# A helical minibinder on the loops of a DUF4440 protein

The surface covered by the binder consisted mostly of loop. One stretch ran from a pair of aspartates into a series of prolines, and a neighbouring loop contributed a further proline and a threonine. Together they presented negative charge, small nonpolar rings and exposed backbone. The target was a DUF4440 domain-containing protein from Alphaproteobacteria, possibly a single domain of it, and the 79-residue minibinder met it with its second and third helices.

Target sequence: MARETWLGWKLDRADRETLLARFPPRYAETVADHITFGRADDAPPLPGTDRARIVGRADDGAGVEAMVVELAGTTDRPTGGTYHITWSLSDGREAHESNDVIAARGWERVEGTPELRIEAAHWPS

Starting binder sequence: SPPPLSSPFFRRVFRFPRRLLRRYRRRRRRRAAREAAYAEVLAFYRLLKRLLRRGEISAEEKRAAVRETRALWEEFLSR

Here is the predicted structure of the unmutated complex.
């Protein structure tokens, strides 16, 4: 495994579209692609799960929107921080900033906590 | 300073996941047993994080232990 490889899950594409309709992106760039677990060379094995639930929404009011997720019974990511899906971004913002937004501002509970299918994946950084 | 990868201490730490996963080998198809085995793997990972924070292992030693643990976990899940 290369040290620049990320591990995590990709969102099911049909469920992604359903959830984007339910939670319209607030910023111009739609992301809604994956849940990062950690770097392949520095993370424990992935939890065995094919489902996640959107339990919250974080938004810094300035161009970073992320959905907080629960998977394998927790929102707490073992590699640090909170499991999330970067949802939308404004120009000049980047997906990794979701970590800082959640840490600094927390997140608000989402009613209904919809579930989505996810699939284990790895990708280059 | 952290112990070297070849030290007796570090070798004992590296063997811990193998012994642990062997405990669950006969029951690995049961969901509860797999969940219990995974919880032990996470506990070991948290120990590695603690050892790194305390300077008892290096970042490279932690990555090596993580890599071995992942390989053992994959073997545990396979038939």
């Amino acid at each position: 495994m290369a040290r620049e490889t990320w591990l995590g899950w990709k969102l099911d594409r049909a469920d992604r579209e359903t959830l984007l309709a339910r939670f319209p992106p607030r910023y111009a760039e739609t992301v809604a692609d994956h849940i990062t677990f950690g770097r392949a060379d520095d993370a424990p094995p992935l939890p065995g799960t094919d489902r996640a639930r959107i339990v919250g929404r974080a938004d810094d009011g300035a161009g970073v929107e992320a959905m907080v997720v629960e998977l394998a019974g927790t929102t707490d990511r073992p590699t640090g921080g909170t499991y999330h899906i970067t949802w939308s971004l404004s120009d000049g913002r980047e997906a990794h900033e979701s970590n800082d937004v959640i840490a600094a501002r927390g997140w608000e509970r989402v009613e209904g906590t919809p579930e989505l299918r996810i699939e284990a994946a790895h990708w280059p950084s | 300073s952290p112990p070297p990868l070849s030290s007796p201490f570090f070798r004992r730490v590296f063997r811990f996941p193998r012994r642990l996963l062997r405990r669950y080998r006969r029951r690995r198809r049961r969901r509860a047993a797999r969940e219990a085995a995974y919880a032990e793997v996470l506990a070991f990972y948290r120990l590695l994080k603690r050892l790194l924070r305390r300077g008892e292992i290096s970042a490279e030693e932690k990555r090596a232990a993580v890599r071995e643990t992942r390989a053992l976990w994959e073997e545990f899940l396979s038939r």

All structures were computed, as was every judgement of whether a change raised, lowered or preserved binding; nothing was measured. Each mutant was built on the best design so far, called the baseline, and replaced it only if predicted to be better.

## 1. K49M/W73F

With the starting design as the baseline, K49M/W73F lowered the predicted affinity for the target. Binder Lys49, in the second helix, had donated a hydrogen bond to the backbone of target Pro78. Methionine has no such donor and only grazed that residue. In the third helix, Phe73 rested against target Pro45 as Trp73 had, and binder Arg70 also came to touch that proline. The lost bond was a plausible cause, although the smaller ring may have contributed. Neither change was kept.

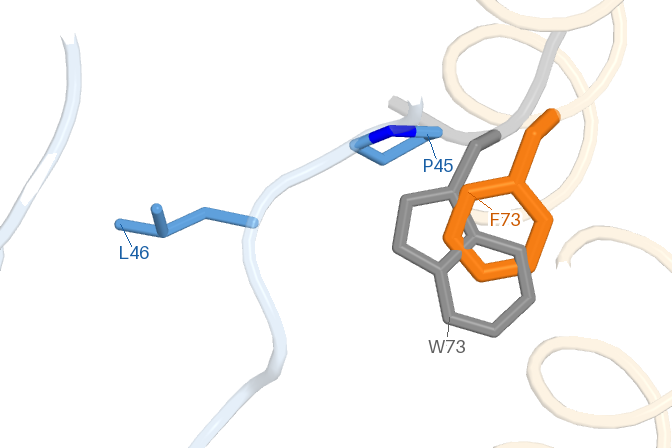
The W73F change beside target Pro45 and Leu46, with the old side chain in gray, the new one in orange and the target's residues in blue. Throughout, dashed lines are the polar contacts of just the one model drawn; the description keeps to bonds found in a majority of the models.

## 2. K62E/R63K

Bearing K62E/R63K, the binder was expected to bind less strongly. In the third helix, Lys62 had formed a salt bridge and a backbone hydrogen bond with target Asp42, while Arg63 had lain against target Asp41 and Asp42. Neither replacement maintained contact, and a glutamate would probably be repelled by these aspartates. Binder Lys49 took over the salt bridge but gave up its bond to target Pro78, and binder Val66 lost touch with target Ala43. The baseline stood.

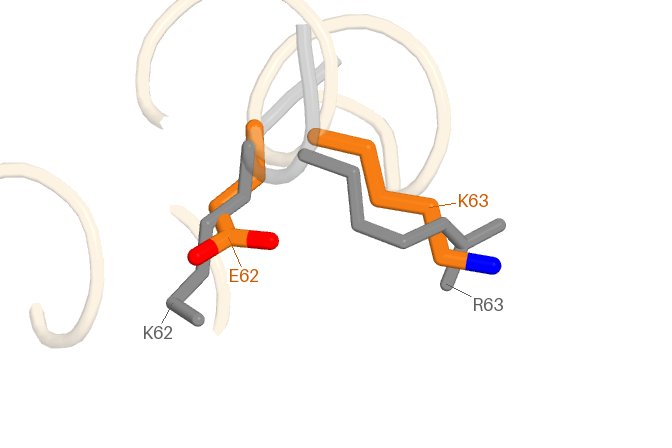
The K62E/R63K changes, with the old binder laid onto the new pose and no target residue close enough to be drawn.

## 3. Y45W/V66I

Against the baseline, Y45W/V66I was predicted to make a better binder. Tyr45, in the second helix, had covered target Ala43 and Pro44. Tryptophan kept those contacts, reached Pro78 and Thr79 on the neighbouring loop, and hydrogen-bonded to the backbone of target Asp42. In the third helix, Ile66 touched target Asp42 but no longer Ala43.

The rest of the interface shifted too. Binder Thr69 met target Pro45, binder Trp73 bonded to the backbone of target Leu46, and binder Leu77 reached target Gly48. Binder Tyr38 stopped resting on Pro45, though it kept its hydrogen bond there, and binder Lys49 lost its bond to Pro78. A broad ring spanning both loops was an attractive explanation, but the changes were not tested separately. Both entered the baseline.

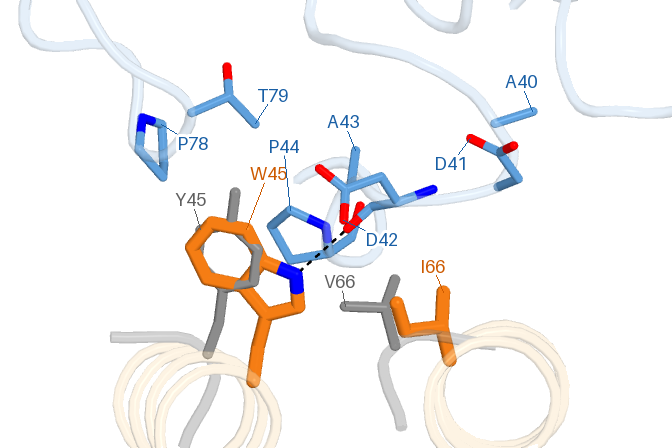
The Y45W/V66I changes with target residues Ala40 through Pro44, Pro78 and Thr79.

## 4. A37G

The A37G mutant performed worse than the baseline in the predictions and was dropped. Position 37 of the binder's second helix made no lasting contact with the target as either residue, yet binder Leu77 lost its contact with target Gly48. Glycine favours helices less than alanine does, so the change may have loosened the scaffold behind the interface.

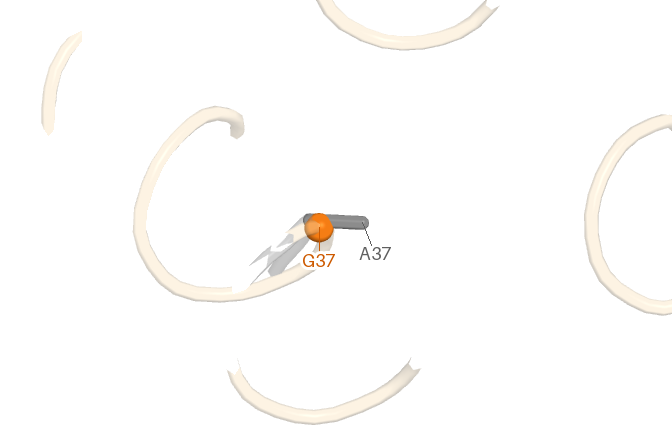
The A37G change, with no target residue close enough to be drawn.

## 5. L42A

With L42A engineered into the binder, the target was predicted to find it a far looser partner. Leu42, in the second helix, had bridged target Pro44 and Pro78. Alanine reached only Pro78, and the neighbouring binder Trp45 lost its own contact with that proline. New contacts from binder Glu35 to target Ala72, and from binder Tyr38 and Arg70 to target Pro45, did not compensate. Leucine apparently filled a nonpolar space between the loops that a methyl group could not, and it was retained.

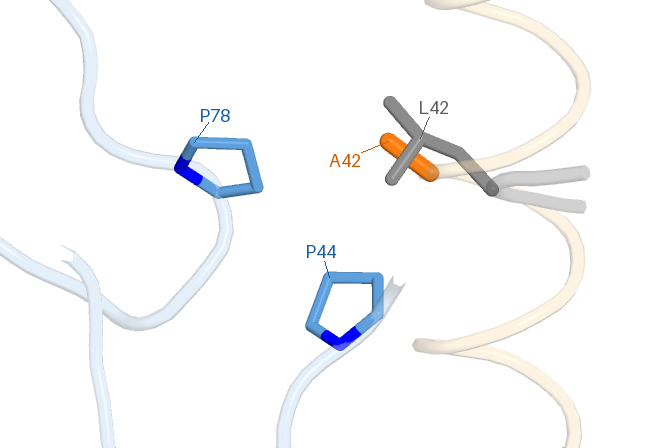
The L42A change with target Pro44 and Pro78.

## 6. R70M

Relative to the baseline, R70M reduced the computed affinity. From the third helix, Arg70 had hydrogen-bonded to the backbone of target Ala40 and Ala43. Methionine offered only nonpolar contact with target Pro45. Backbone carbonyls in a loop often lack partners within their own chain, and covering this stretch without a donor was probably unfavourable. Arginine stayed.

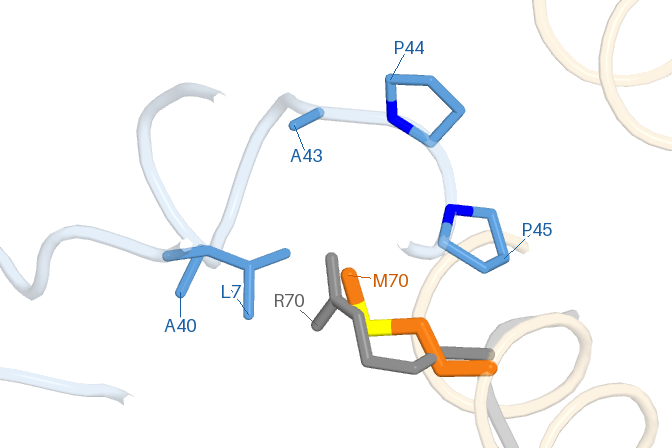
The R70M change with target Leu7, Ala40, Ala43, Pro44 and Pro45.

## 7. L42W/W73I

Carrying L42W/W73I, the binder was modelled to bind much less strongly. Binder Trp42 kept leucine's contacts, added target Phe37, Pro45 and Pro47, and bonded to the backbone of Pro45. Binder Ile73, however, preserved neither tryptophan's contact with target Pro45 nor its hydrogen bond to target Leu46.

Nearby, binder Thr69 and Leu77 also came away from the target. Binder Tyr38 exchanged its contact with target Pro47 for one with Pro45 and a backbone bond to Leu46, and binder Ile66 gained target Asp41. Either the missing ring at 73 or crowding at 42 could have been responsible, and the added contacts did not rescue the mutant. It was discarded.

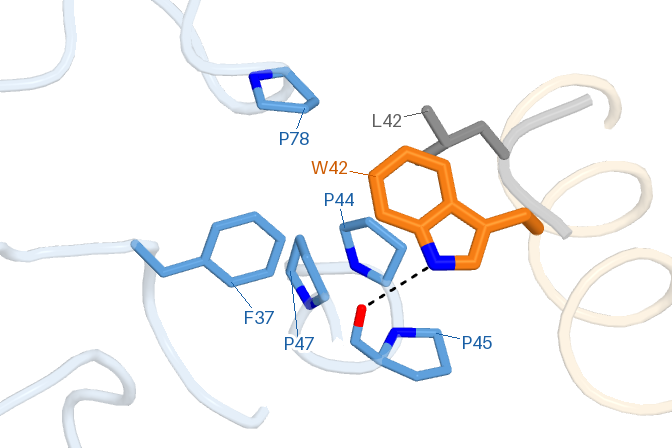
The L42W change with target Phe37, Pro44, Pro45, Pro47 and Pro78.

## 8. V41L/W45Y

Set against the baseline, V41L/W45Y was predicted to leave a poorer binder. Val41, in the second helix, had sat against target Pro45, which leucine merely brushed. The restored binder Tyr45 kept the backbone bond to target Asp42 and the contacts with Ala43 and Pro44, but fell short of Pro78 and Thr79. Binder Tyr38, Ile66 and Arg70 gained contacts with target Pro45, Asp41 and Leu7, respectively. The result was consistent with tryptophan's value lying in its reach, although leucine's poor fit could equally have mattered. The baseline was unchanged.

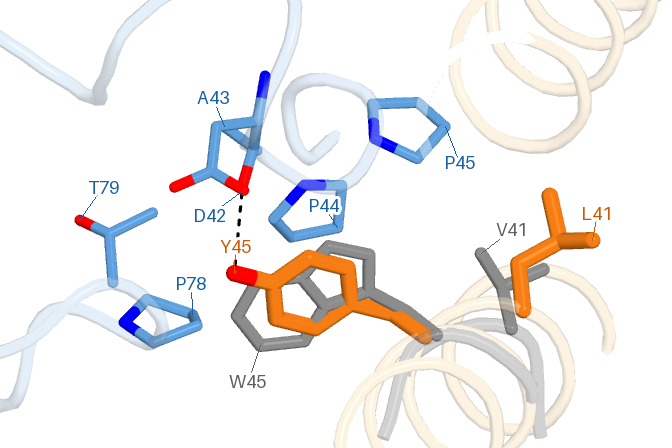
The V41L/W45Y changes with target Asp42 through Pro45, Pro78 and Thr79.

## 9. Y38F/L77F

Against the target, the Y38F/L77F form was computed to perform far worse than the baseline. Tyr38, in the second helix, had bonded to the backbone of target Pro45 while lying against Leu46 and Pro47. Phenylalanine, which lacks the hydroxyl, retained only the Pro47 contact. Near the end of the third helix, Phe77 lost the contact that leucine had made with target Gly48. Both changes weakened the hold on the same end of the loop, so their shares could not be separated. Neither was adopted.

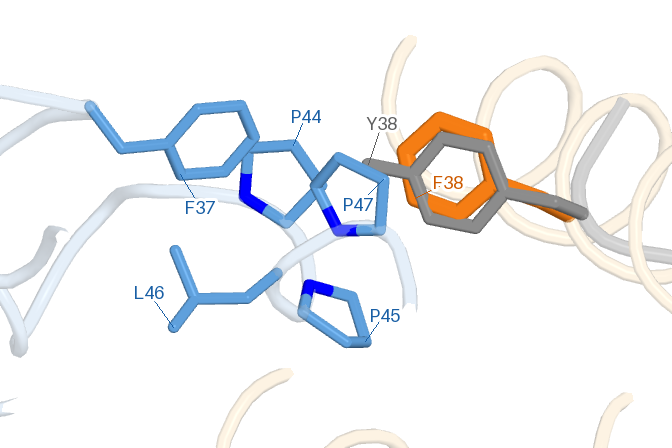
The Y38F change with target Phe37 and Pro44 through Pro47.

## 10. R63I/R70I

Once R63I/R70I was introduced, the binder was expected to be a much looser partner, and it could not be placed reliably on the target. In the baseline, binder Arg63 had touched target Asp41, and binder Arg70 had bonded to the backbone of target Ala40 and Ala43. Isoleucines supplied neither positive charge nor side-chain donors, which presumably suited this acidic stretch badly. Both arginines remained.

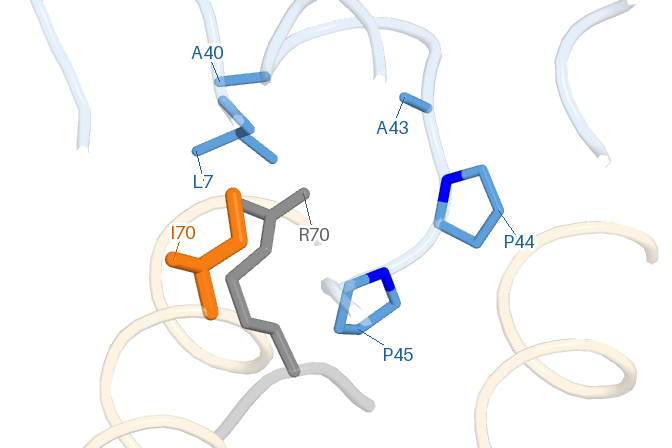
The R70I change with target Leu7, Ala40, Ala43, Pro44 and Pro45.

## 11. R70D

Compared with the baseline, R70D sharply lowered the predicted affinity. The binder's bonds to the backbone of target Ala40 and Ala43 disappeared, and Asp70 only skimmed target Pro44 and Pro45. A short carboxylate cannot donate to carbonyls, and it brought negative charge toward an already acidic loop. That may explain why the penalty was large, whereas methionine's had been more moderate. The change was rejected.

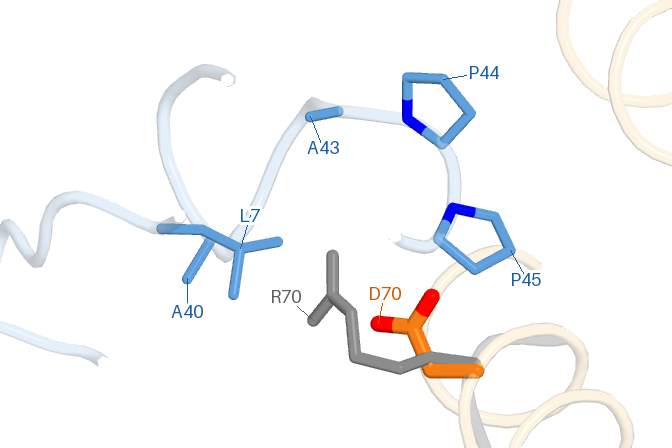
The R70D change with target Leu7, Ala40, Ala43, Pro44 and Pro45.

## 12. Y38G/L42F

With Y38G/L42F, the binder was predicted to bind far more weakly, and no trustworthy arrangement of the complex emerged. Glycine removed the binder side chain that had bonded to target Pro45 and covered Leu46 and Pro47, and it may also have destabilised the second helix. Phenylalanine put a rigid ring where leucine had fitted between target Pro44 and Pro78. Either could have disrupted recognition, and the baseline was kept.

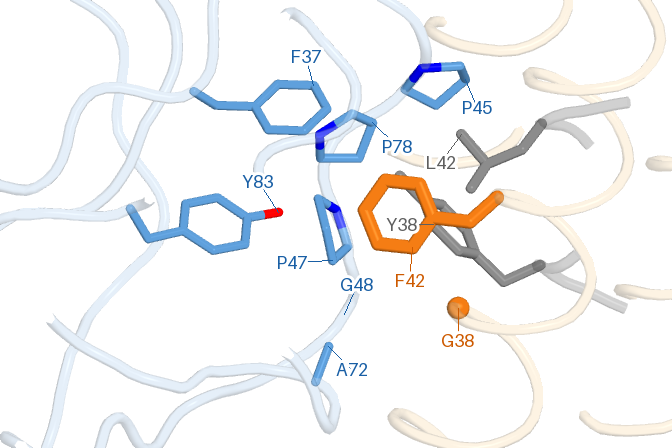
The Y38G/L42F changes with target residues including Phe37, Pro45, Pro47 and Pro78.

## 13. S58T

Against the baseline, S58T was predicted to leave binding about the same. Position 58 lay in the loop between the binder's second and third helices, and neither residue engaged the target in any sustained way. Exchanging one small hydroxyl side chain for another away from the interface would be expected to matter little. Serine was retained.

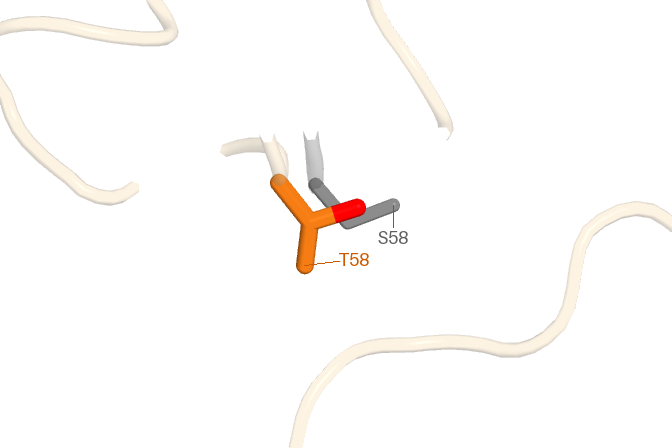
The S58T change, with no target residue close enough to be drawn.

## 14. L42F/W45E

The L42F/W45E mutant fared much worse than the baseline in the calculations, and its position on the target was uncertain. Binder Leu42 and Trp45 had both contacted target Pro44 and Pro78. Glutamate replaced the broad ring and its donor with a negative charge near target Asp42, a likely mismatch. Phe42 had now appeared in two much poorer mutants, but each time beside another drastic change, so its own effect remained unknown. Neither change was carried forward.

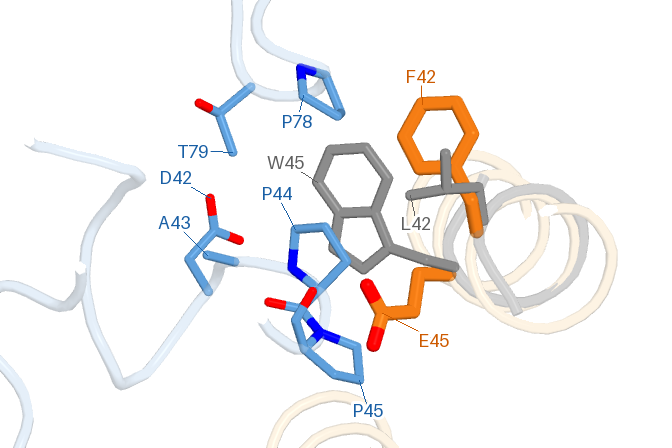
The L42F/W45E changes, with the mutant laid onto the earlier design's pose beside target Asp42 through Pro45, Pro78 and Thr79.

## 15. V41I/R70H

With V41I/R70H built in, the target was predicted to find the binder a tighter partner. Binder Ile41 preserved valine's contact with target Pro45, perhaps because both branch close to the backbone, unlike leucine. Binder His70 gave up arginine's bond to target Ala40 but kept the backbone bond to Ala43, and its ring lay against Pro44 and Pro45. Histidine thus combined a donor with a flat surface suited to prolines, which methionine, isoleucine and aspartate lacked. The gain could not be assigned to either change alone, and both joined the baseline.

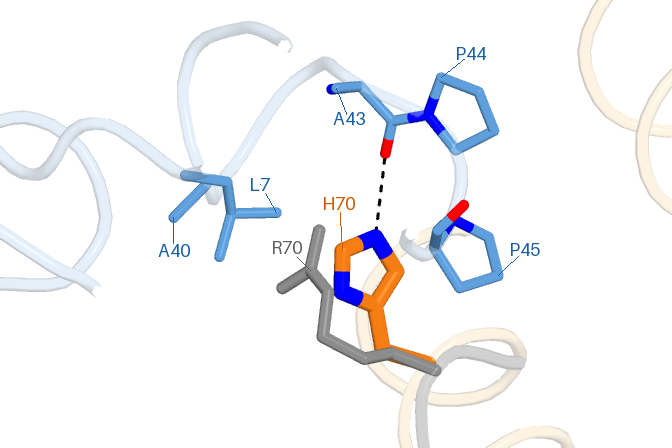
The R70H change with target Leu7, Ala40, Ala43, Pro44 and Pro45.

## 16. S6F

On this new baseline, S6F raised the predicted affinity. Position 6 lay in a loop near the binder's amino terminus, and neither serine nor phenylalanine made persistent contact with the target. Elsewhere, binder Arg63 lost its contact with target Asp41. The contacts did not explain the improvement. Phe6 was carried forward.

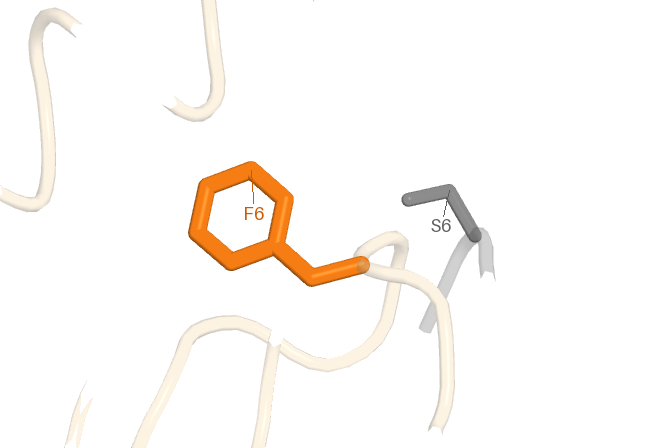
The S6F change, with no target residue close enough to be drawn.

## 17. L42A

Bearing L42A in this later background, the binder was expected to bind far less strongly. Alanine scarcely reached target Pro44 and Pro78, both of which leucine had contacted. Binder Trp45 again lost Pro78, and its hydrogen bond to target Asp42 gave way to simple contact. Binder Ile66 also parted from Asp42. The repeated result suggested that Leu42 both filled space and helped to seat the neighbouring tryptophan. Leucine stayed.

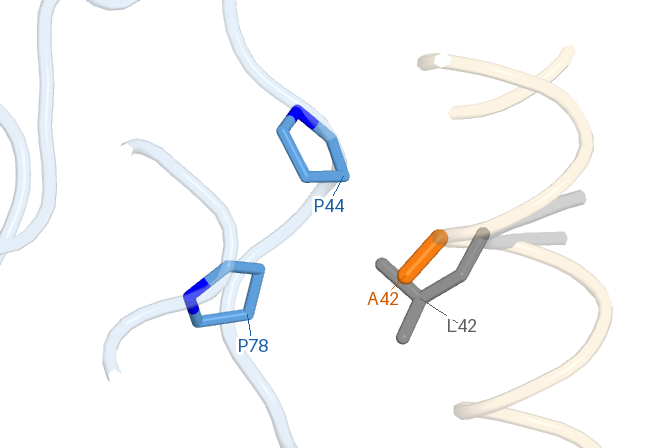
The L42A change beside target Pro44 and Pro78.

## 18. Y38W

Relative to the baseline, Y38W was predicted to leave the binder essentially unchanged in affinity. Tryptophan reproduced tyrosine's backbone bond to target Pro45 and its contacts with Leu46 and Pro47, and extended to Pro78. Binder Arg63 meanwhile came close to the like-charged target Arg3, which may have offset any benefit. Either donor-bearing aromatic residue seemed to serve here, and tyrosine was kept.

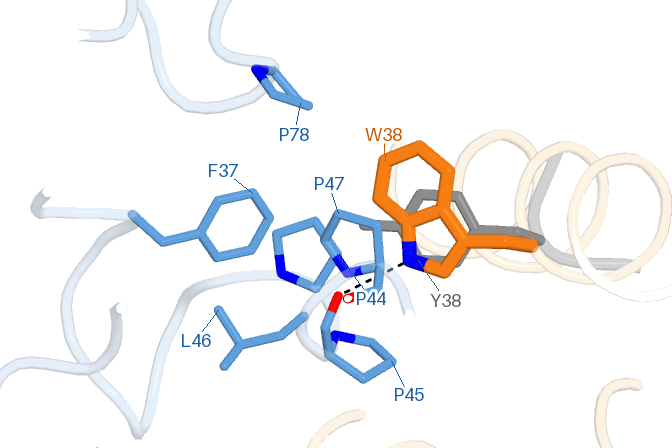
The Y38W change with target Phe37, Pro44 through Pro47, and Pro78.

## 19. H70M

In the predictions, the H70M form performed far worse than the baseline. In that baseline, binder His70 had bonded to the backbone of target Ala43 and Pro44 while resting on Pro44 and Pro45. Methionine kept only the Pro45 contact. As with R70M, nonpolar contact appeared unable to replace hydrogen bonding to this part of the loop. Histidine was retained.

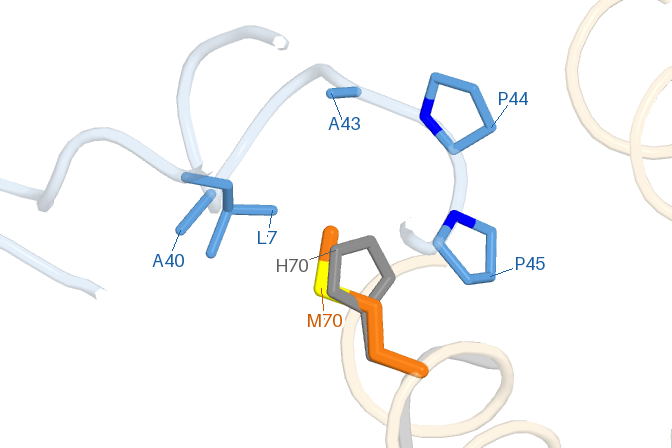
The H70M change with target Leu7, Ala40, Ala43, Pro44 and Pro45.

## What the target favoured

The best design overall was mutant 16, which differed from the start by S6F/V41I/Y45W/V66I/R70H. It was predicted to bind far better than the starting design, and its interface was modelled with confidence.

Final binder sequence: SPPPLFSPFFRRVFRFPRRLLRRYRRRRRRRAAREAAYAEILAFWRLLKRLLRRGEISAEEKRAAIRETHALWEEFLSR

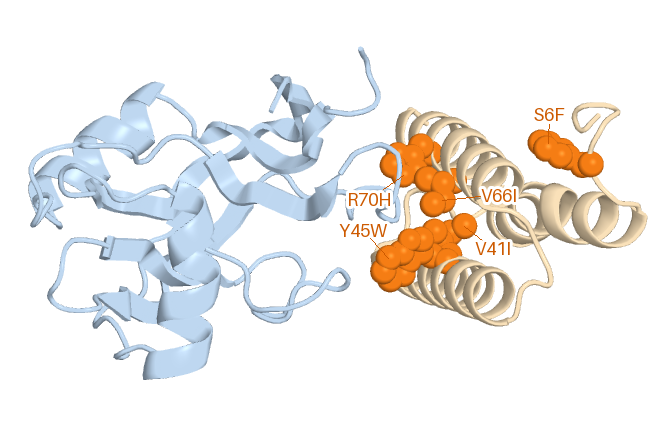
The whole final complex, with the target in pale blue, the binder in pale orange and the side chains that differ from the start as orange spheres.

The predictions favoured side chains that could lie against the target's prolines while donating hydrogen bonds to the surrounding backbone. Four binder positions did both: tyrosine or tryptophan at 38, tryptophan at 45, histidine at 70 and tryptophan at 73. Between them they followed the target loop from Asp42 to Pro47, with Trp45 also reaching Pro78 and Thr79. The need for a donor was best supported at position 70, where changes were tested alone.

Among the binder's aliphatic residues, the predictions favoured leucine at 42, between target Pro44 and Pro78, and isoleucine or valine at 41, against target Pro45. Binder Lys62 supplied a positive charge for target Asp42, while binder Ile66, Thr69 and Leu77 completed the contact along the third helix. Binder Phe6 helped for reasons the interface did not reveal.

The predictions disfavoured alanine at binder position 42, methionine or aspartate at 70, and glycine at helical position 37. On the weaker evidence of paired changes, they also argued against acidic residues at 45 and 62, large rings at 42, and loss of the donor-bearing rings at 38 and 73.